# Reading a Nanobody Interface on a DUF4258 Protein

Let's begin with a glutamate: a negative charge on one of our target's helices, in a neighbourhood rich in arginine and lysine. The target is a DUF4258 domain-containing protein from Alphaproteobacteria, possibly just one domain of it, and our binder is a nanobody. Every structure and binding outcome here comes from computation, not measurement.

The target: MAFSMTRHARERTTARNIPPMIVEMIVEYGDSRECGAGARSYVLTGNSMRAIRKVAGKEIAKVIEPYRTQKAYVIENAGRIITAAFAYTH

The starting nanobody: QVQLVESGGGLVQAGGSLRLSCAASGSTFSAYDMGWYRQAPGKQRDFLAVIYTDGDTAYADSVKGRFTISRDNAKNTAYLQMNSLKVEDTAVYYCAALYEDANNYDYWGQGTQVTVSS

Co-folded model of the target and the binder:
Amino acid sequence: MAFSMTRHARERTTARNIPPMIVEMIVEYGDSRECGAGARSYVLTGNSMRAIRKVAGKEIAKVIEPYRTQKAYVIENAGRIITAAFAYTH
Amino acid sequence: QVQLVESGGGLVQAGGSLRLSCAASGSTFSAYDMGWYRQAPGKQRDFLAVIYTDGDTAYADSVKGRFTISRDNAKNTAYLQMNSLKVEDTAVYYCAALYEDANNYDYWGQGTQVTVSS
């Protein structure tokens, strides 16, 4: 099972572990890529964190850092959030 | 590619101090945000501190005021000064080099054990 189409892509959504504010930040500041069938994957990067610090401030960036490290991602299609989950590292 | 080696861990009494080092080799160290994390048995890996390439820092609330992250780009090394250690700080401590591409480009050390006895 590959991360870009993770074992969580269809049924591994545990949105309760990713607050709506974090989902919004991932979509707004995250890097995106196509991941099949018109869907896009979003994930926070170092460039994302620099932008968040500049625009939203250091206190907000501090809250978001754990999600960058745990590879929180969002899958979106046609403007709808399909999945928000953590990817496995390693 | 970056290789990271943590050092400085060990056994220390509560109230004591330790300084961890994270020596990097390979790619340009100054291009990475550097972070410290820890993992206690049976728990998820926790964020502790990050020092950004511009020198700015951020800390988890659980260690703010007790731990200080720093970096020396000339020595390709990041540090974590840990003061006022508590038994609950016992964990394996990891450093990470955090690059701008999130998937597959973060680099992690193998970890160094810190054990705080009462």

Numbering runs sequentially along each chain, not by an antibody scheme. That glutamate is target Glu65, and at the start it hydrogen-bonds to binder Tyr52 in CDR2. Nearby, binder aspartates pair with target Arg53, Lys58 and Arg68, while CDR3 reaches target Arg50 and Lys71. Each variant is compared with the best design so far, which we call the parent.

## 1. A58L+A102G

All told, the A58L+A102G variant is predicted to bind far more strongly. In CDR2, Ala58 touches only target Lys62, whereas leucine also reaches target Lys58 and Ala61, plausibly using the lysines' greasy stems. CDR3 position 102 merely grazes the target either way. We can't divide the credit, and both edits enter the parent.

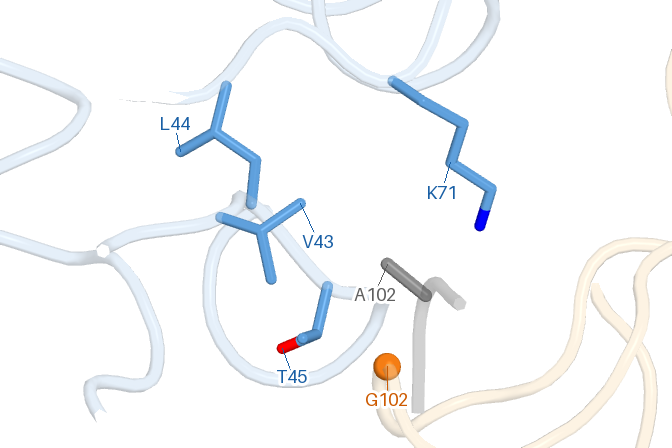
A102G near target Val43, Thr45 and Lys71, with the old side chain gray, the new one orange and target residues blue. These views use one predicted model apiece and draw its polar contacts as dashes; only those that persist from model to model count as bonds in the text.

## 2. D54S

What D54S does to predicted binding is weaken it greatly. Asp54 in CDR2 forms a salt bridge with target Arg53, which short, neutral serine hardly reaches. Binder Asp56 also loses its hold on target Arg53 and Lys58, so the damage seems to spread along the loop.

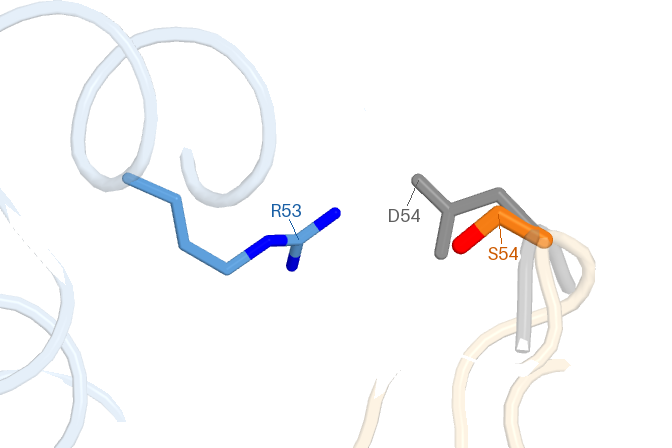
D54S beside target Arg53.

## 3. Y52N

For Y52N, the computed binding outlook is strongly negative. Tyr52 lies against target Met49 and Arg53 while bonding to Glu65. With asparagine, the nanobody cannot be placed reliably, perhaps because this small amide lacks both the ring's surface and its reach.

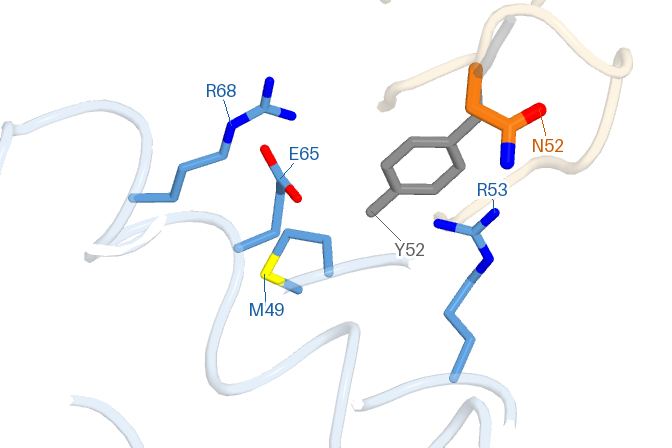
Y52N, overlaid on the parent's pose, with target Met49, Arg53, Glu65 and Arg68.

## 4. G102S

Overall, the G102S variant is expected to bind about as well as the parent. Serine adds hydrogen bonds to target Asp31 and Arg33, but binder Glu100 loses its salt bridge to target Arg50. The changes may cancel, and we keep glycine.

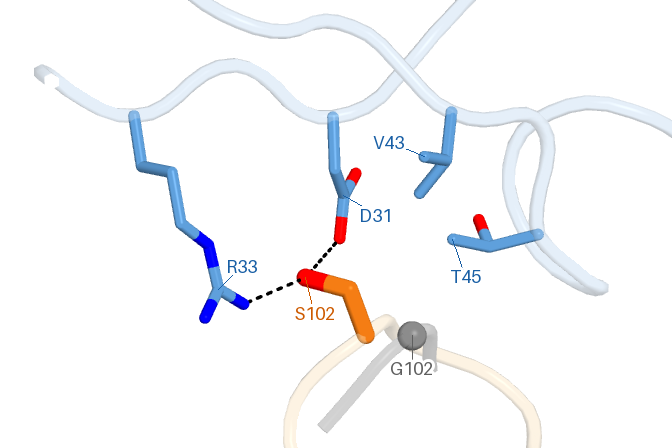
G102S among target Asp31, Arg33, Val43 and Thr45.

## 5. Y52E+D56Y

What Y52E+D56Y does to modelled binding is weaken it severely. No dependable pose emerges, so we can only reason from the parent: glutamate would bring like charge toward target Glu65, and tyrosine cannot replace Asp56's salt bridges to target Arg53 and Lys58.

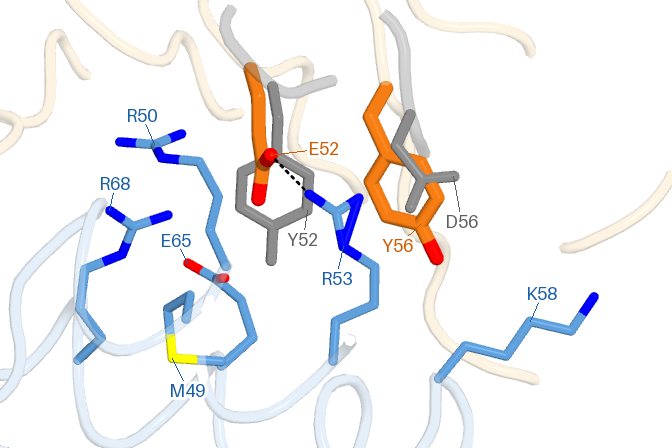
Y52E+D56Y with target Met49, Arg53, Lys58 and Glu65.

## 6. Y99P+N103W

The predicted outlook for Y99P+N103W is positive. In CDR3, Asn103 only brushes target Arg33, but tryptophan spreads across target Ser32, Arg33, Ser41, Tyr42 and Val43. A broad ring plausibly suits these strands. Proline gives up Tyr99's backbone bond to target Arg68 here, though it may stiffen the loop. Neither edit is tested alone, and both carry forward.

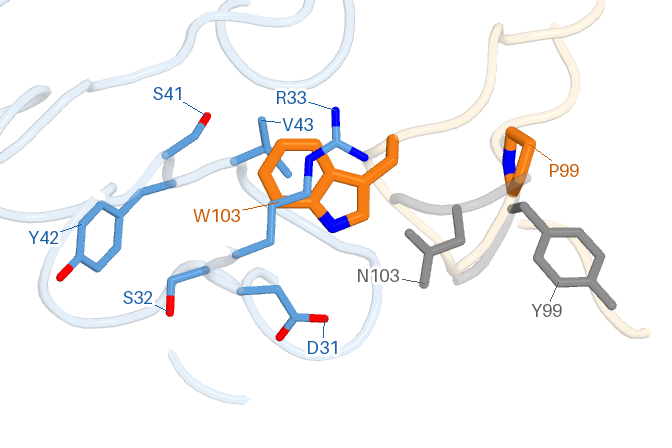
N103W and Y99P with target Ser32, Arg33, Ser41, Tyr42 and Val43.

## 7. D56W+N104D

On balance, the D56W+N104D variant is predicted to bind more weakly. Tryptophan rests on target Arg53 and Ala61 but forfeits Asp56's salt bridges. CDR3 position 104 keeps its backbone bond to target Lys71, so I suspect the lost charge in CDR2.

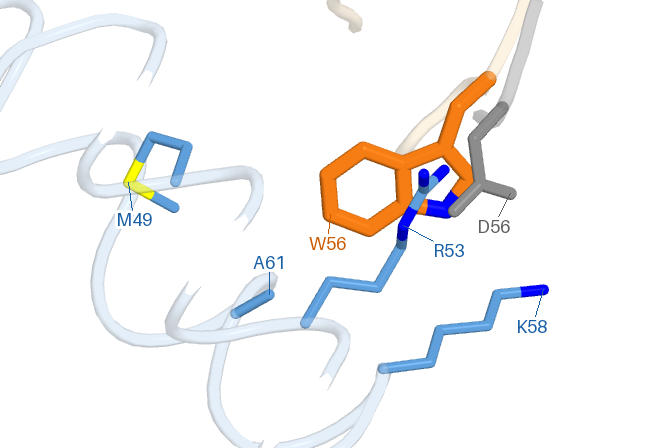
D56W near target Met49, Arg53, Lys58 and Ala61.

## 8. L98Y+G102Y

What L98Y+G102Y does to expected binding is reduce it. In CDR3, position 98 moves its contact from target Arg68 to Thr69. Tyr102 gains packing on target Val43 and Lys71, but binder Trp103 slips off target Ser32 and Ser41. The new rings may be crowding a useful neighbour.

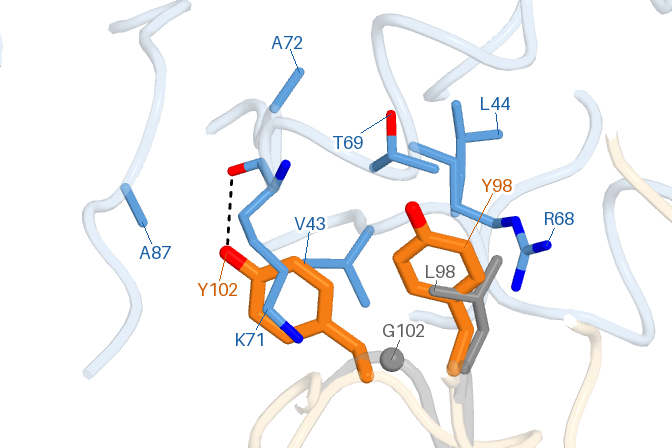
G102Y and L98Y with target Val43, Arg68, Thr69 and Lys71.

## 9. T57W+Y105V

For T57W+Y105V, the computed outlook is neutral. In CDR2, tryptophan keeps Thr57's backbone bond to target Lys58 and adds packing there. In CDR3, valine gives up Tyr105's contact with target Tyr88. Either these offset or neither matters much, and the parent stands.

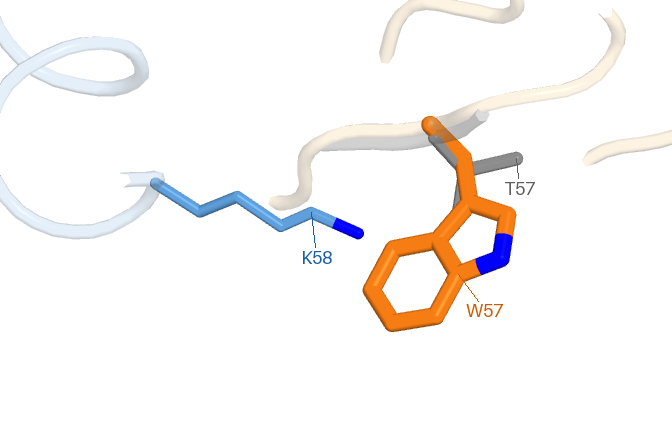
T57W beside target Lys58.

## 10. N104E

All told, the N104E variant is predicted to bind no differently. Both residues hold target Lys71 through the backbone, which probably explains why the side chain matters little. We keep asparagine.

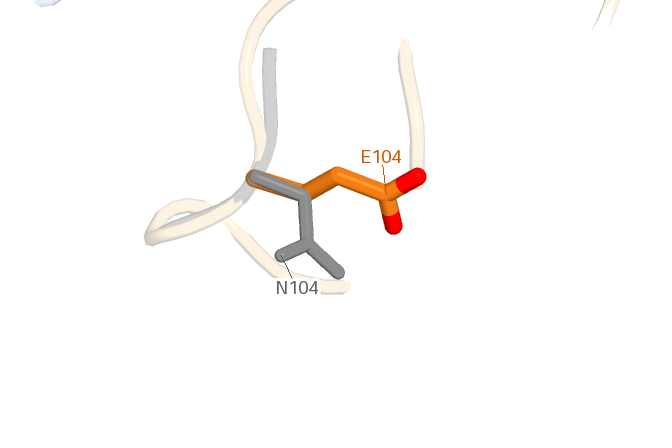
N104E, with no target residue near enough to draw.

## 11. D54E+G102F

What D54E+G102F does to modelled binding is weaken it. The longer acid bridges target Arg50 as well as Arg53, but binder Leu58 loses contact with target Arg53 and Lys62. Phenylalanine covers target Asp31, Ser32 and Arg33 while surrendering Gly102's backbone bond to target Lys71. Either edit could be responsible.

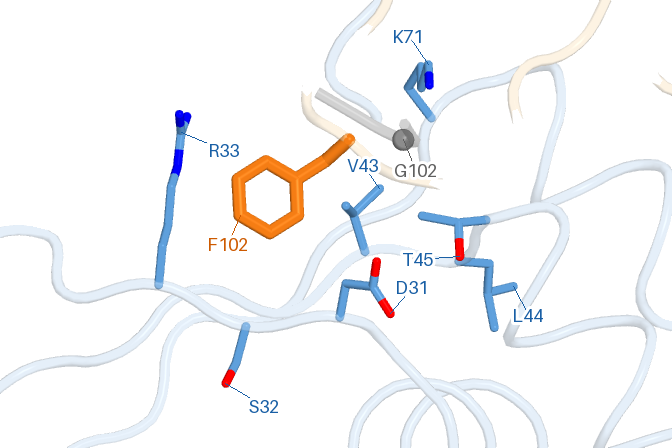
G102F with target Asp31, Ser32, Arg33 and Lys71.

## 12. Y52R+D54G

The predicted outlook for Y52R+D54G is strongly negative. Arginine does form a salt bridge with target Glu65, but it also sits near the like charge of target Arg68. Glycine abandons target Arg53, the pose shifts, and binder residues 56 and 57 lose their bonds to target Lys58. The new bridge apparently cannot repay all that.

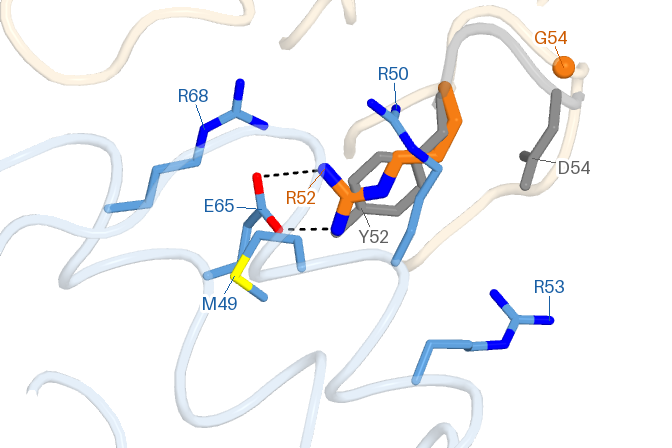
Y52R+D54G with target Met49, Arg53, Glu65 and Arg68.

## 13. D106N

Overall, the D106N variant is predicted to bind more strongly. In CDR3, Asp106's salt bridge to target Lys71 becomes a hydrogen bond, and asparagine also bonds to the backbone of target Thr69. An amide can donate a hydrogen bond where a carboxylate cannot, which may be the advantage. Binder Tyr105 moves from target Tyr88 to Thr89, and this variant becomes the parent.

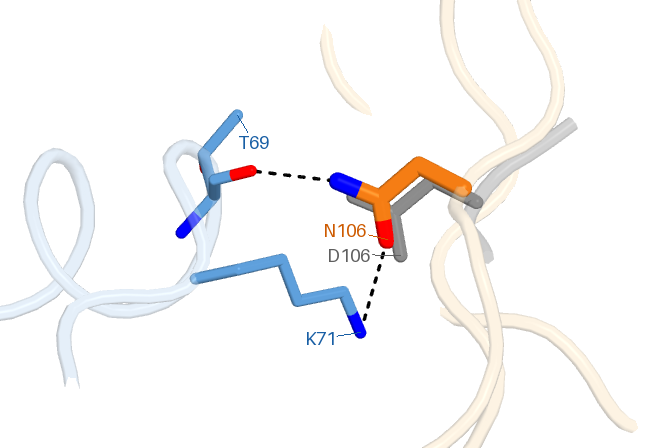
D106N with target Thr69 and Lys71.

## 14. G102I

What G102I does to computed binding is lower it. Isoleucine packs against target Asp31, Val43 and Thr45, but the backbone bond to target Lys71 goes, as do those from binder Pro99 and Glu100 to target Arg68 and Gly46. Since serine is tolerated in an earlier parent, the trouble is probably bulk.

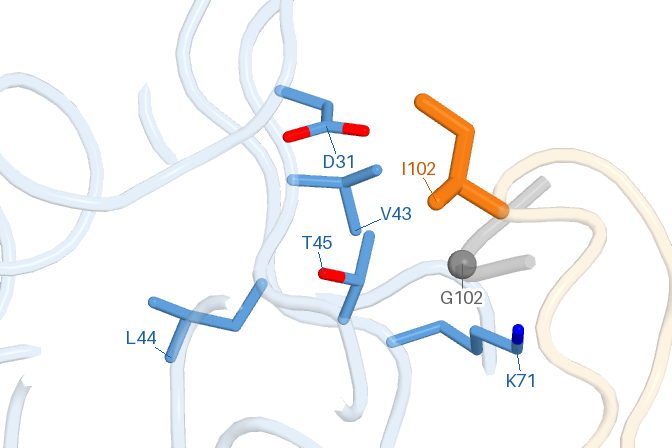
G102I among target Asp31, Val43, Thr45 and Lys71.

## 15. D54E+L58Y

For D54E+L58Y, the modelled outlook is negative. Glutamate leaves target Arg53 for Arg50. Tyrosine keeps much of Leu58's packing and hydrogen-bonds to target Arg53, yet binder residues 56 and 57 lose their bonds to target Lys58. These larger side chains may be unseating CDR2.

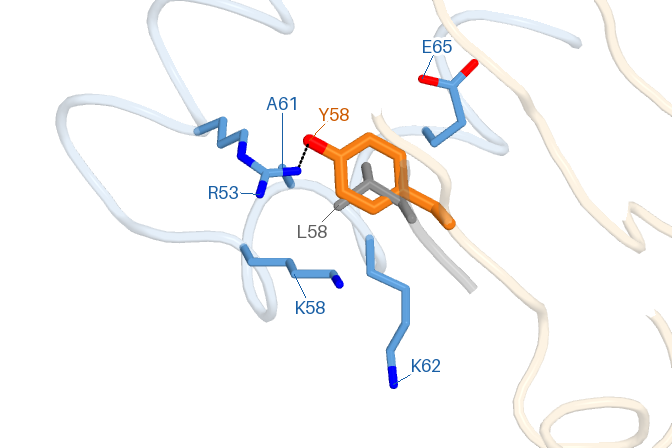
L58Y with target Arg53, Lys58, Ala61 and Lys62.

## 16. Y105Q

On balance, the Y105Q variant is expected to bind much like the parent. Glutamine drops the ring's contact with target Thr89, and binder Asn106 loses its bond to target Lys71. Those contacts seem dispensable, though tyrosine stays.

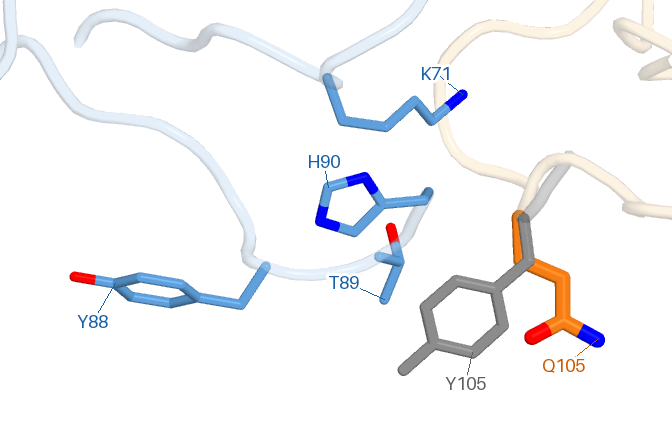
Y105Q near target Lys71, Tyr88, Thr89 and His90.

## 17. Y52V

What Y52V does to predicted binding is weaken it. Valine still touches target Arg53 but loses Met49 and Glu65, hydrogen bond included. It falls less far than asparagine does in an earlier parent, perhaps because it preserves some hydrophobic packing.

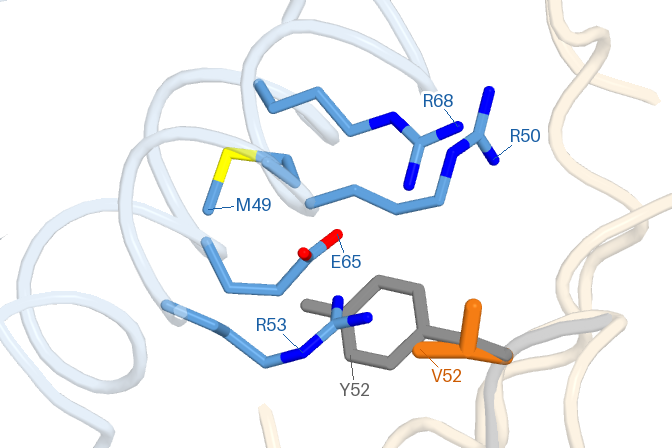
Y52V with target Met49, Arg53, Glu65 and Arg68.

## 18. Y52F+D56S

The computed outlook for Y52F+D56S is strongly negative, and the placement becomes uncertain. Phenylalanine keeps the ring but lacks the hydroxyl for target Glu65, while serine lacks the charge for target Arg53 and Lys58. We cannot say which loss matters more.

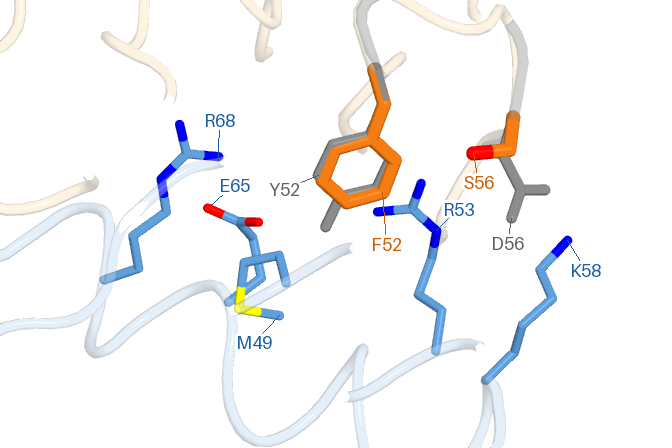
Y52F+D56S, overlaid on the parent's pose, with target Met49, Arg53, Lys58 and Glu65.

## 19. D33N+Y105V

All told, the D33N+Y105V variant is predicted to bind far more weakly, with no trustworthy pose. In CDR1, asparagine removes the charge that pairs Asp33 with target Arg68, while valine removes the ring touching target Thr89. Position 105 has tolerated change before, so my suspicion falls on D33N.

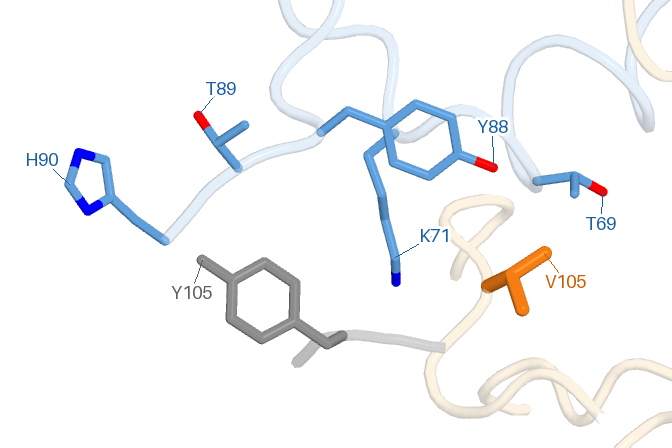
Y105V, overlaid on the parent's pose, near target Lys71, Tyr88 and Thr89.

## What this target wants

The best design is variant 13, carrying A58L+Y99P+A102G+N103W+D106N. It is predicted to bind far more strongly than the start, with a confidently modelled interface.

Its sequence: QVQLVESGGGLVQAGGSLRLSCAASGSTFSAYDMGWYRQAPGKQRDFLAVIYTDGDTLYADSVKGRFTISRDNAKNTAYLQMNSLKVEDTAVYYCAALPEDGWNYNYWGQGTQVTVSS

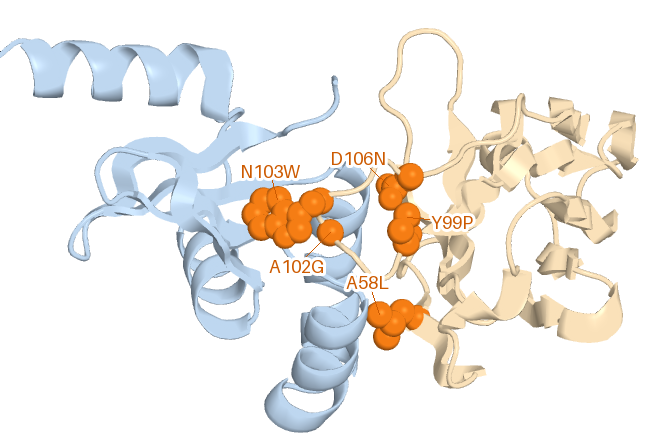
The final complex, with the target pale blue, the binder pale orange and side chains that differ from the start as orange spheres.

On the target's helices, the predictions favor binder Tyr52, with its ring on target Met49 and Arg53 and its hydroxyl toward Glu65. They favor short acids around it: Asp54 for target Arg53 and, on evidence from paired edits, Asp56 for target Arg53 and Lys58 and Asp33 for target Arg68. Binder Leu58 adds hydrophobic packing, while framework Tyr37, Phe47 and Trp108, never edited, rest on target Glu65, Pro66 and Thr69.

In CDR3, they favor a small residue at 102, an amide at 106 for target Thr69 and Lys71, and a broad ring at 103 over the strands, tested only together with Pro99. Binder positions 57, 104 and 105 look more forgiving.

What they argue against is replacing Tyr52, neutralizing or lengthening the acids around it, and putting bulk at 102. Here, a new contact is seldom predicted to help when it costs the neighbouring residues their grip.